The starting design is a nanobody (VHH) modelled against YhcF, a GntR-family DNA-binding transcriptional regulator from Staphylococcaceae.

Target sequence: MSNLLNEKMPIYEQIRNWLADQIIDETLTEDDKIPSTNEIVTYFKVNHITVSKGVTELVDEGVLYKKRGVGMFVAEGAREKLLASRRQGFVENYLKPMLEEAKKLDLSESDIQKMIDKNGSESE

Starting binder sequence: QVQLQESGGGLEQPGGSLRLSCATSGVKLKRVPMGWYRQAPGKQRELVATFLSRGSILYADFVEGRFTISRDNAKNTVYLQMNGLRPEDTAVYYCHAFIFDKELGEYVEYWGQGTQVTVSS

This is the structural model for those sequences.
Amino acid sequence: MSNLLNEKMPIYEQIRNWLADQIIDETLTEDDKIPSTNEIVTYFKVNHITVSKGVTELVDEGVLYKKRGVGMFVAEGAREKLLASRRQGFVENYLKPMLEEAKKLDLSESDIQKMIDKNGSESE
Amino acid sequence: QVQLQESGGGLEQPGGSLRLSCATSGVKLKRVPMGWYRQAPGKQRELVATFLSRGSILYADFVEGRFTISRDNAKNTVYLQMNGLRPEDTAVYYCHAFIFDKELGEYVEYWGQGTQVTVSS
């Protein structure tokens, strides 16, 4: 089950996540220029519509901003916004599915806490 | 100081297998689009397979499930396992990385020197 999220992700979402990850890890910071749509299309052989969708979602979220005729750039506060958004999504995309599966396996919250304690020290 | 060094090329028979390796330095493999391109004589360089981030992978259509890209972050190495080789796979295979350069304020491509793969006809 651990591999369900990567191989089935739409390509536009993969492009969006690639850019977002670089902002989160601070490779890209405020006012850095992201690659043009043409550069992304050229390097990854992904069509313009797919690239544009991924980039536009980040603009709509206020993570990127557009300078008309120049390109797209990392917005002020982008990293903080992405982290806040990812924390909100953590419950829906990871915690709730884990709890639903735990219910099917008759695991209590105490059981889950013990599993977290045991495995938390091993995961990193 | 990004450096990429390919190895593992050679001569194979149709249907055979090769595993290419790309040793890297100066690159954080998890965070950088990195993979393989190839160039046949008289043709332009074309994408074979590349990581985007966090396990996202793009393959060219001509791969048709025959090749698998992988990486070992502890060894700073990216691999291309090539199975079901065909004469049309004959090319120089290049390791490639696409990395933001803070000093330039732009993305830069890095290429290895290439390793020859030859599949007999």
């Amino acid at each position: 089950m651990s591999n369900l999220l990567n191989e089935k992700m739409p390509i536009y979402e993969q492009i969006r996540n690639w850019l977002a990850d670089q902002i989160i890890d601070e490779t890209l910071t405020e006012d850095d220029k992201i690659p043009s749509t043409n550069e992304i299309v050229t390097y990854f052989k992904v069509n313009h519509i797919t690239v544009s969708k991924g980039v536009t979602e980040l603009v709509d979220e206020g993570v990127l901003y557009k300078k008309r005729g120049v390109g797209m750039f990392v917005a002020e506060g982008a990293r903080e916004k992405l982290l806040a958004s990812r924390r909100q999504g953590f419950v829906e995309n990871y915690l709730k599915p884990m709890l639903e599966e735990a219910k099917k396996l008759d695991l209590s919250e105490s059981d889950i806490q013990k599993m977290i304690d045991k495995n938390g020290s091993e995961s990193e | 100081q990004v450096q990429l060094q390919e190895s593992g090329g050679g001569l194979e028979q149709p249907g055979g297998s090769l595993r290419l390796s790309c040793a890297t330095s100066g690159v954080k493999l998890k965070r950088v689009p990195m993979g393989w391109y190839r160039q046949a004589p008289g043709k332009q360089r074309e994408l074979v397979a590349t990581f985007l981030s966090r396990g996202s992978i793009l393959y060219a259509d001509f791969v048709e499930g025959r090749f698998t890209i992988s990486r070992d972050n502890a060894k700073n190495t990216v691999y291309l396992q090539m199975n079901g080789l065909r004469p049309e796979d004959t090319a120089v295979y290049y390791c490639h990385a696409f990395i933001f350069d803070k000093e330039l304020g732009e993305y830069v491509e890095y290429w290895g020197q290439g390793t020859q793969v030859t599949v007999s006809s």

Every structure and binding outcome here comes from computational prediction, and none is measured. Residues are numbered sequentially along each chain, not by an antibody scheme.

The binder engages the target with all three CDR loops and part of its framework. Its Pro33 and Phe98 together cover the target's aromatic Trp18, Tyr43 and Phe44, while framework Tyr37 hydrogen-bonds to the backbone of target Tyr43. CDR2 lies against target Ile11, Gln14, Asp21 and Phe44, and CDR3 reaches target Gln22, Leu28 and Pro35. Binder Arg31, Arg54 and Lys102 form salt bridges with target Asp25, Asp21 and Asp32, respectively.

## Step 1: M34I

Binder Met34, in CDR1, has no steady contact with the target. The predicted binding outcome for M34I, relative to the starting design, is a gain, and the variant becomes the current lead. Ile34 makes no steady contact either, but binder Leu52 now meets target Trp18, suggesting an indirect effect on loop position.

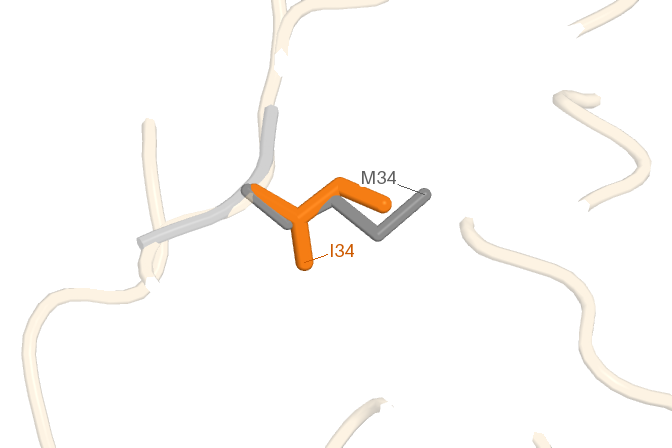
M34I, with no target residue near enough to draw; close-ups show the old side chain in gray, the new one in orange and target residues in blue. These views use one predicted model apiece and draw its polar contacts as dashes; only those that persist from model to model count as bonds in the text.

## Step 2: Y107N

Binder Tyr107, in CDR3, hydrogen-bonds to target Gln22 and rests against it and Leu28, Ile34 and Pro35. In the Y107N variant, predicted affinity decreases sharply, so the lead is unchanged. No reliable pose emerges. Asparagine can form hydrogen bonds but is probably too small and polar to replace a ring on this largely nonpolar patch.

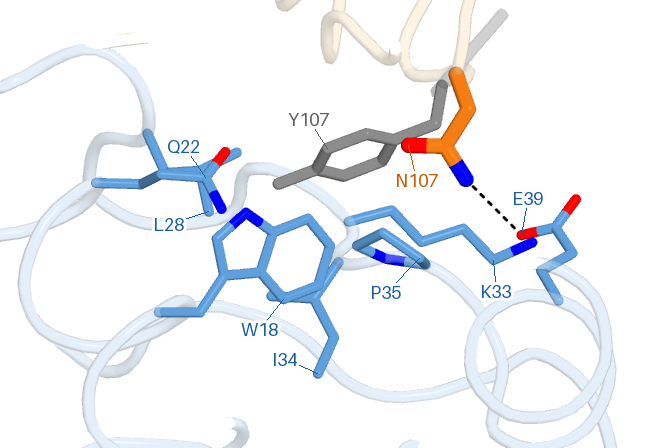
Y107N beside target Gln22, Leu28, Ile34 and Pro35.

## Step 3: I57T, K102R, Y107H

Binder Ile57 grazes target Gln14, Lys102 bonds to target Thr29 and Asp32, and Tyr107 sits as before. With these mutations, predicted affinity rises, and all three are carried forward.

Thr57 makes a backbone hydrogen bond to target Gln14. Arg102 keeps the salt bridge to target Asp32 and bonds to the target backbone at Thr27. His107 retains the bond to target Gln22 and the packing against Leu28 and Pro35, plausibly because it is both a ring and polar. Binder Leu52 leaves target Trp18. No single mutation can be credited.

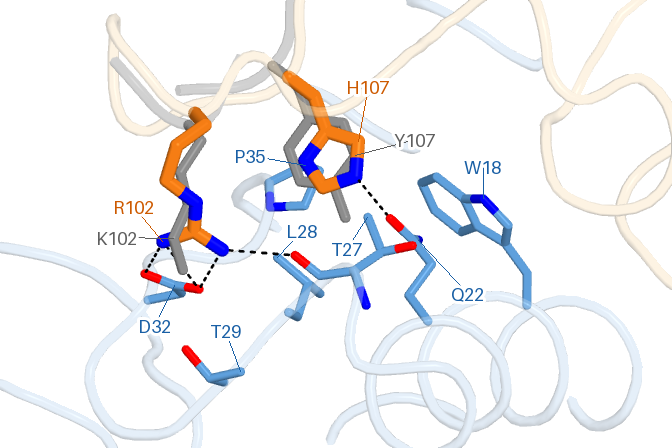
Y107H and K102R with target Gln22, Thr27, Leu28, Asp32 and Pro35.

## Step 4: F100L

Binder Phe100, in CDR3, lies against target Leu28 and Asp32. F100L sends predicted affinity far down and is discarded. The variant cannot be placed with confidence. Since leucine is also hydrophobic, the size or flat face of the ring probably matters against this target loop.

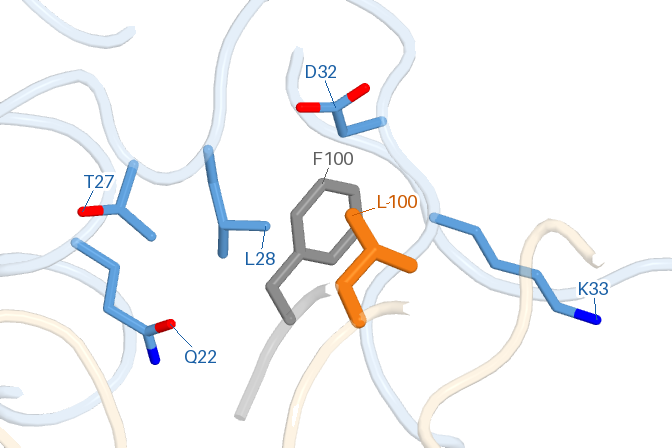
F100L near target Thr27, Leu28 and Asp32.

## Step 5: L52K, F98H, R102K

Binder Leu52 touches target Gln14 and Phe44, Phe98 covers target Trp18, Pro35, Tyr43 and Phe44, and Arg102 bonds to target Thr27 and Asp32. For this variant, predicted affinity declines steeply, and the lead stands. There is no dependable pose to inspect. Lys102 was present in earlier leads, so added charge and polarity against the target's aromatic patch are the likelier cause, though neither is isolated.

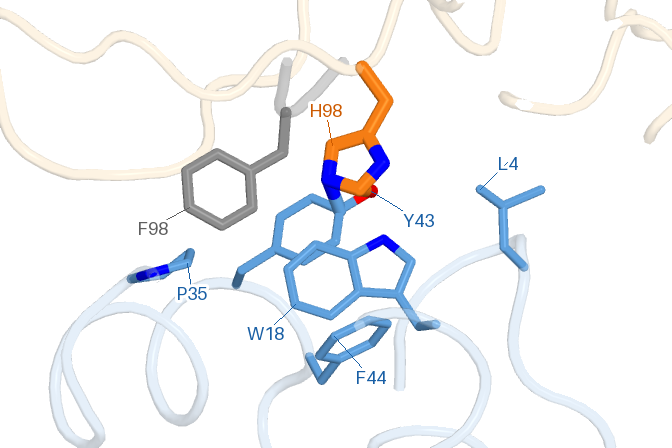
F98H among target Trp18, Pro35, Tyr43 and Phe44.

## Step 6: T50I, L52Y, S53Y

In CDR2, Thr50 and Leu52 contact target Phe44, Leu52 also meets target Gln14, and Ser53 hydrogen-bonds to target Asp21. What these mutations do is reduce predicted binding, and they are dropped.

Ile50 stays on target Phe44. Tyr52 meets target Ile11 and Phe44, bonding to the latter's backbone, and Tyr53 spreads over target Asn17, Trp18 and Asp21 with its hydrogen bond intact. Binder Leu58, however, loses target Ile11, so the larger side chains may displace existing packing.

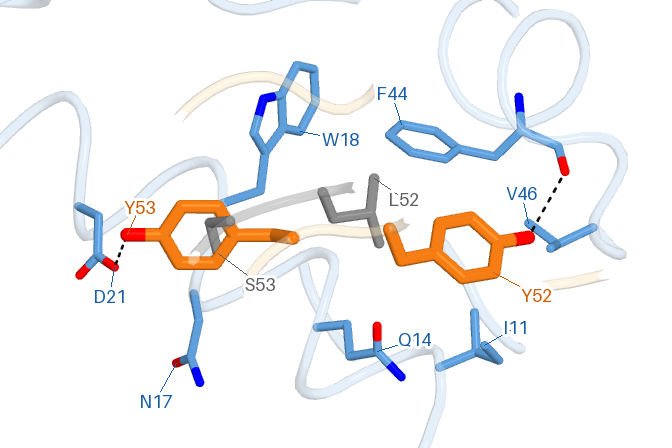
L52Y and S53Y with target Ile11, Asn17, Trp18, Asp21 and Phe44.

## Step 7: S53L, R102L, E109N

Binder Ser53 bonds to target Asp21, Arg102 to target Thr27 and Asp32, and Glu109 leans on target Tyr43. The predicted outcome against the current lead is a large loss, and nothing is kept. The pose is unresolved, but leucine side chains can supply neither hydrogen bonds nor a salt bridge, which may contribute.

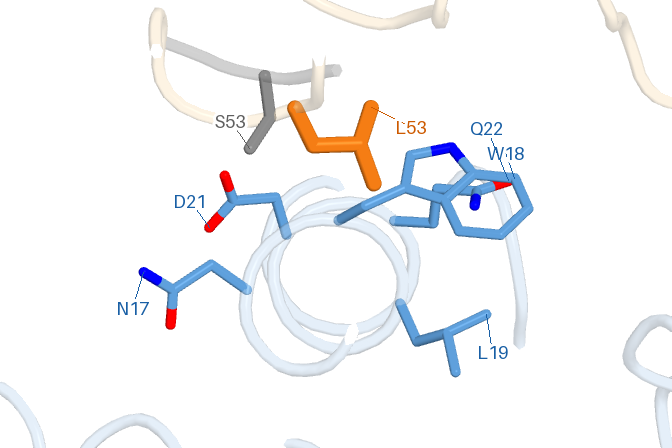
S53L, superimposed on the earlier design's pose, near target Asn17, Trp18 and Asp21.

## Step 8: L52V, S53T, E103S

Binder Leu52 contacts target Gln14 and Phe44, Ser53 bonds to target Asp21, and Glu103 in CDR3 has no steady partner. The variant shows increased predicted affinity and becomes the current lead.

Val52 keeps both contacts, while Thr53 keeps the hydrogen bond and adds packing against target Asn17 and Trp18. Binder Pro33 gains packing and a backbone hydrogen bond with target Tyr43, and binder Tyr37 reaches target Lys45, although Phe98 loses target Phe44. Compact branched side chains may let CDR2 seat better, but the individual contributions are unknown.

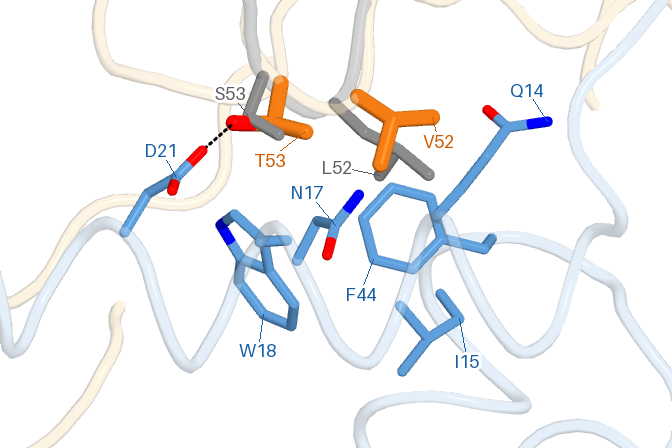
S53T and L52V facing target Gln14, Asn17, Trp18, Asp21 and Phe44.

## Step 9: V52T, R54H

Binder Val52 touches target Gln14 and Phe44, while Arg54 lies along target Asn17 and forms a salt bridge with Asp21. With V52T and R54H, predicted affinity falls sharply, and both are rejected.

The binder shifts, bringing Thr52 to target Leu4 and His54 to target Asn6. Binder Pro33 leaves target Trp18 and Phe44, and Tyr37 loses its bond to target Tyr43. A hydroxyl may suit the aromatic patch poorly, though removing the arginine could also be responsible.

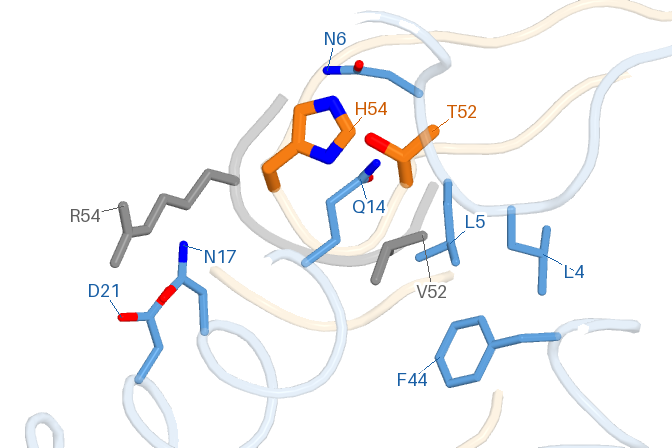
R54H and V52T with target Leu4, Asn6, Gln14, Asp21 and Phe44.

## Step 10: F51L, T53L, S56Q

Binder Phe51 only brushes target Phe44, Thr53 engages target Asn17, Trp18 and Asp21, and Ser56 hydrogen-bonds to target Gln14. Predicted affinity goes down, leaving the lead in place.

The pose moves again. Leu51 has no steady contact, Leu53 meets target Leu5, Gln14 and Trp18, and Gln56 bonds to target Asn6. The framework loses contacts with target Tyr43 and Lys45, suggesting that longer CDR2 side chains gain new partners at its expense.

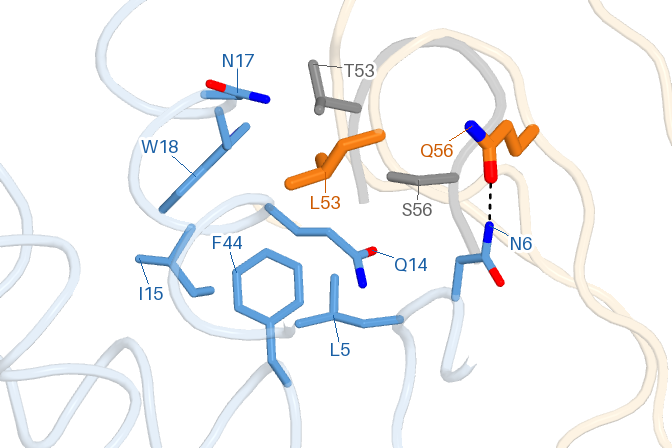
T53L and S56Q near target Leu5, Asn6, Gln14 and Trp18.

## Step 11: K30L, D101V

Neither Lys30 in CDR1 nor Asp101 in CDR3 touches the target steadily. For this variant, predicted affinity improves, and both mutations join the lead. The new residues also lack steady contacts, and binder Thr53 and Arg54 lose their hydrogen bond and salt bridge to target Asp21. Arg54 is no longer near the like-charged target Arg86, which may ease repulsion, but the contacts do not clearly explain the gain.

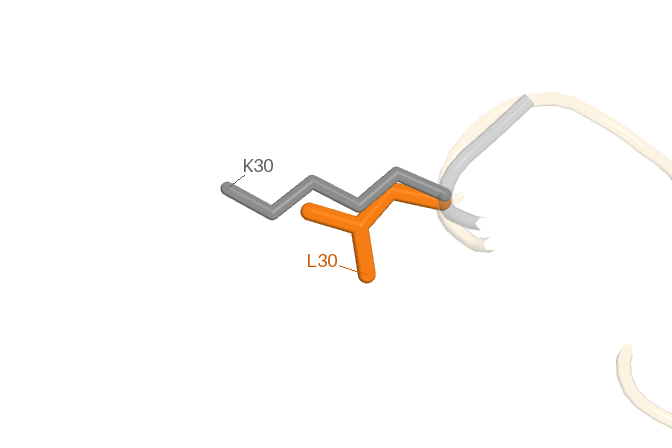
K30L, with no target residue close enough to draw.

## Step 12: P33L, T57K, R102Y

Binder Pro33 nestles against target Trp18, Tyr43 and Phe44, Thr57 now hydrogen-bonds to target Glu7, and Arg102 holds target Thr27 and Asp32. The effect of these mutations is to reduce predicted binding greatly, and none is retained. No trustworthy pose results. Losing the proline's compact fit or the arginine's salt bridge could each account for this.

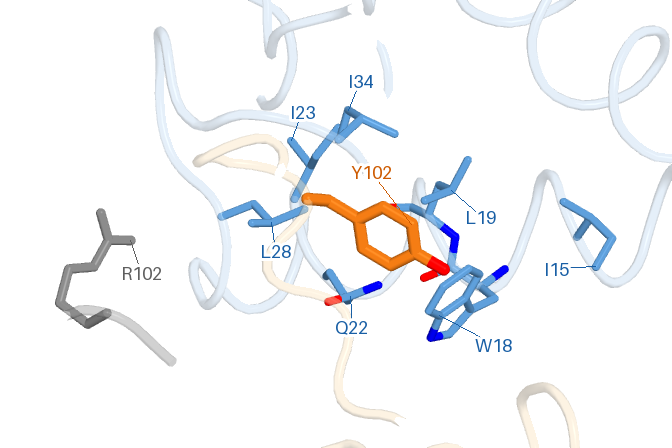
R102Y, superimposed on the earlier design's pose, with target Trp18, Gln22, Leu28 and Ile34.

## Step 13: P33F, S56G, R102Q

Binder Pro33 and Arg102 start from the same contacts, and Ser56 bonds to target Gln14. The computed binding outcome is a large loss, so the lead stays. The variant has no reliable placement. Phenylalanine may crowd the aromatic patch, while glycine removes a hydroxyl and glutamine a charge, and these effects cannot be separated.

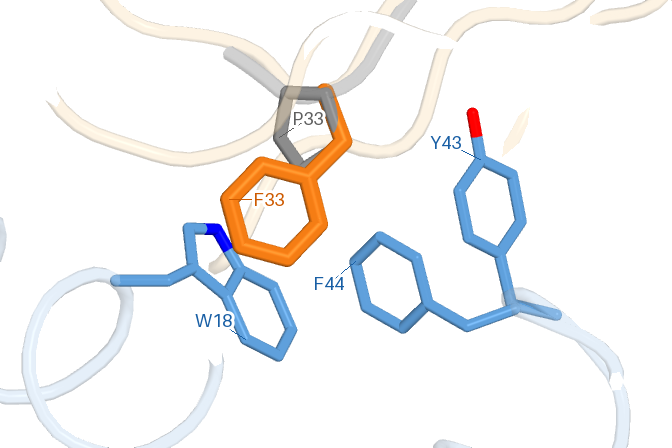
P33F, superimposed on the earlier design's pose, beside target Trp18, Tyr43 and Phe44.

## Step 14: V52F, S56G, T57D

Binder Val52 contacts target Gln14 and Phe44, while Ser56 and Thr57 bond to target Gln14 and Glu7, respectively. Predicted affinity decreases relative to the current lead, and the variant is set aside.

Phe52 adds contact with target Ile15, but Gly56 and Asp57 only skim target Gln14. The bonds to target Asp21 return, while binder His96 loses a backbone hydrogen bond to target Tyr43. The lost hydrogen bonds, and perhaps an acid placed near target Glu7, may outweigh the additions.

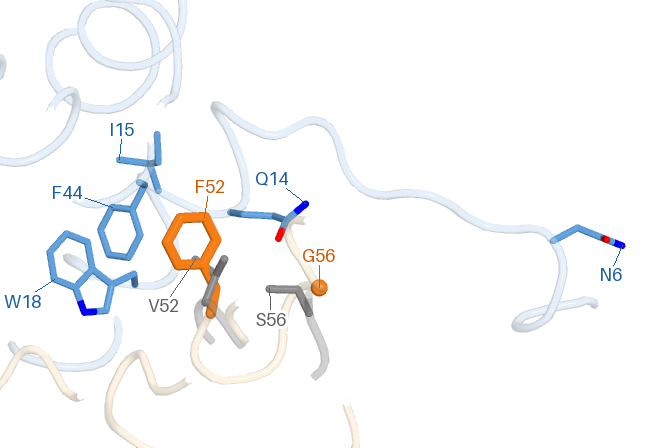
V52F and S56G with target Gln14, Ile15 and Phe44.

## Step 15: R31K, G55D, T57I

Binder Arg31 rests on target Asp25, Gly55 has no steady contact, and Thr57 bonds to target Glu7. With these mutations, modelled affinity falls, and the lead is unchanged. Lys31 scarcely reaches target Asp25, Asp55 finds no steady partner, and Ile57 just grazes target Gln14. Binder His96 again loses its bond to target Tyr43. Removing the Thr57 hydroxyl is one plausible contributor.

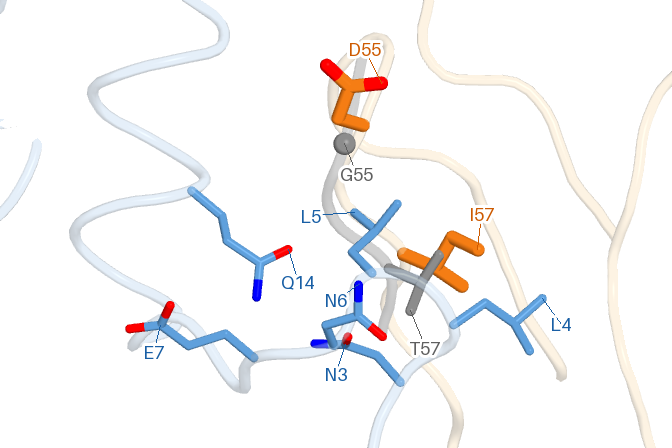
T57I and G55D near target Asn6, Glu7 and Gln14.

## Step 16: T57V, L58I, H107Y

Binder Thr57 bonds to target Glu7, and Leu58 touches target Ile11 and Phe44. His107 bonds to target Gln22 and contacts target Trp18, Leu28 and Pro35. Predicted affinity moves down, and the mutations are not adopted.

Tyr107 adds packing against target Gln22 and Ile34, but Val57 loses target Glu7, Ile58 loses target Ile11, and binder His96 loses its bond to target Tyr43. The larger ring apparently does not compensate.

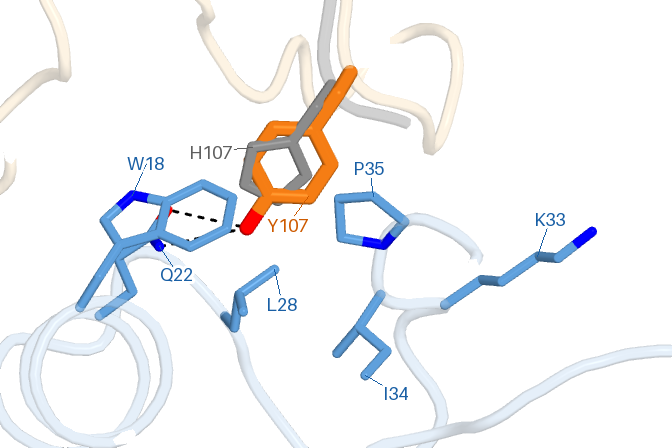
H107Y beside target Trp18, Gln22, Leu28, Ile34 and Pro35.

## The best design and what the target favors

The best design is the step 11 lead, carrying K30L, M34I, L52V, S53T, I57T, D101V, K102R, E103S and Y107H. Its predicted binding is far better than that of the starting design, and its interface is modelled with moderate confidence.

Final binder sequence: QVQLQESGGGLEQPGGSLRLSCATSGVKLLRVPIGWYRQAPGKQRELVATFVTRGSTLYADFVEGRFTISRDNAKNTVYLQMNGLRPEDTAVYYCHAFIFVRSLGEHVEYWGQGTQVTVSS

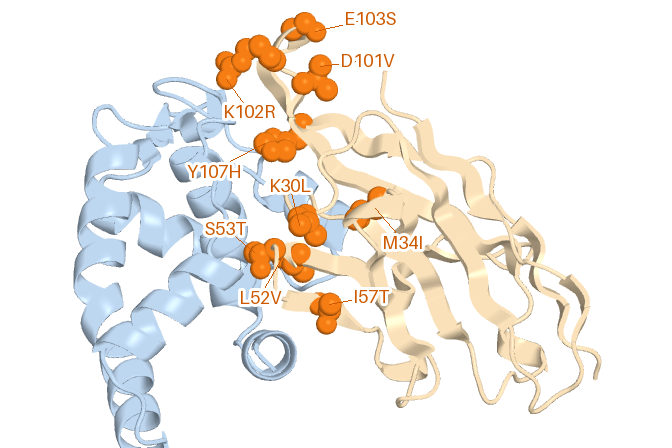
The final complex, with the target in pale blue, the binder in pale orange and side chains that differ from the start as orange spheres.

The predictions favor close-fitting nonpolar cover of target Trp18, Tyr43 and Phe44, supplied by binder Pro33, Val52, Leu58 and Phe98 and flanked by the Tyr37 hydrogen bond. Around target Leu28 they favor rings, with Phe at binder position 100 and a hydrogen-bonding ring such as His at 107. These two positions have the most direct support, since a single non-aromatic replacement at either sharply lowers predicted binding.

Evidence from combined mutations is less certain. It favors small hydroxyl side chains at binder positions 53, 56 and 57, facing target Asn17, Gln14 and Glu7, and a positive charge at 102, facing target Asp32. Positions without direct contact, such as binder residue 34, can also help.

The predictions argue against bulkier residues at binder positions 33 and 53, against polar or aromatic ones at 52, and against neutralizing 102. Added contacts are not favored in themselves, as several variants gain them while giving up established ones and are predicted to bind less well.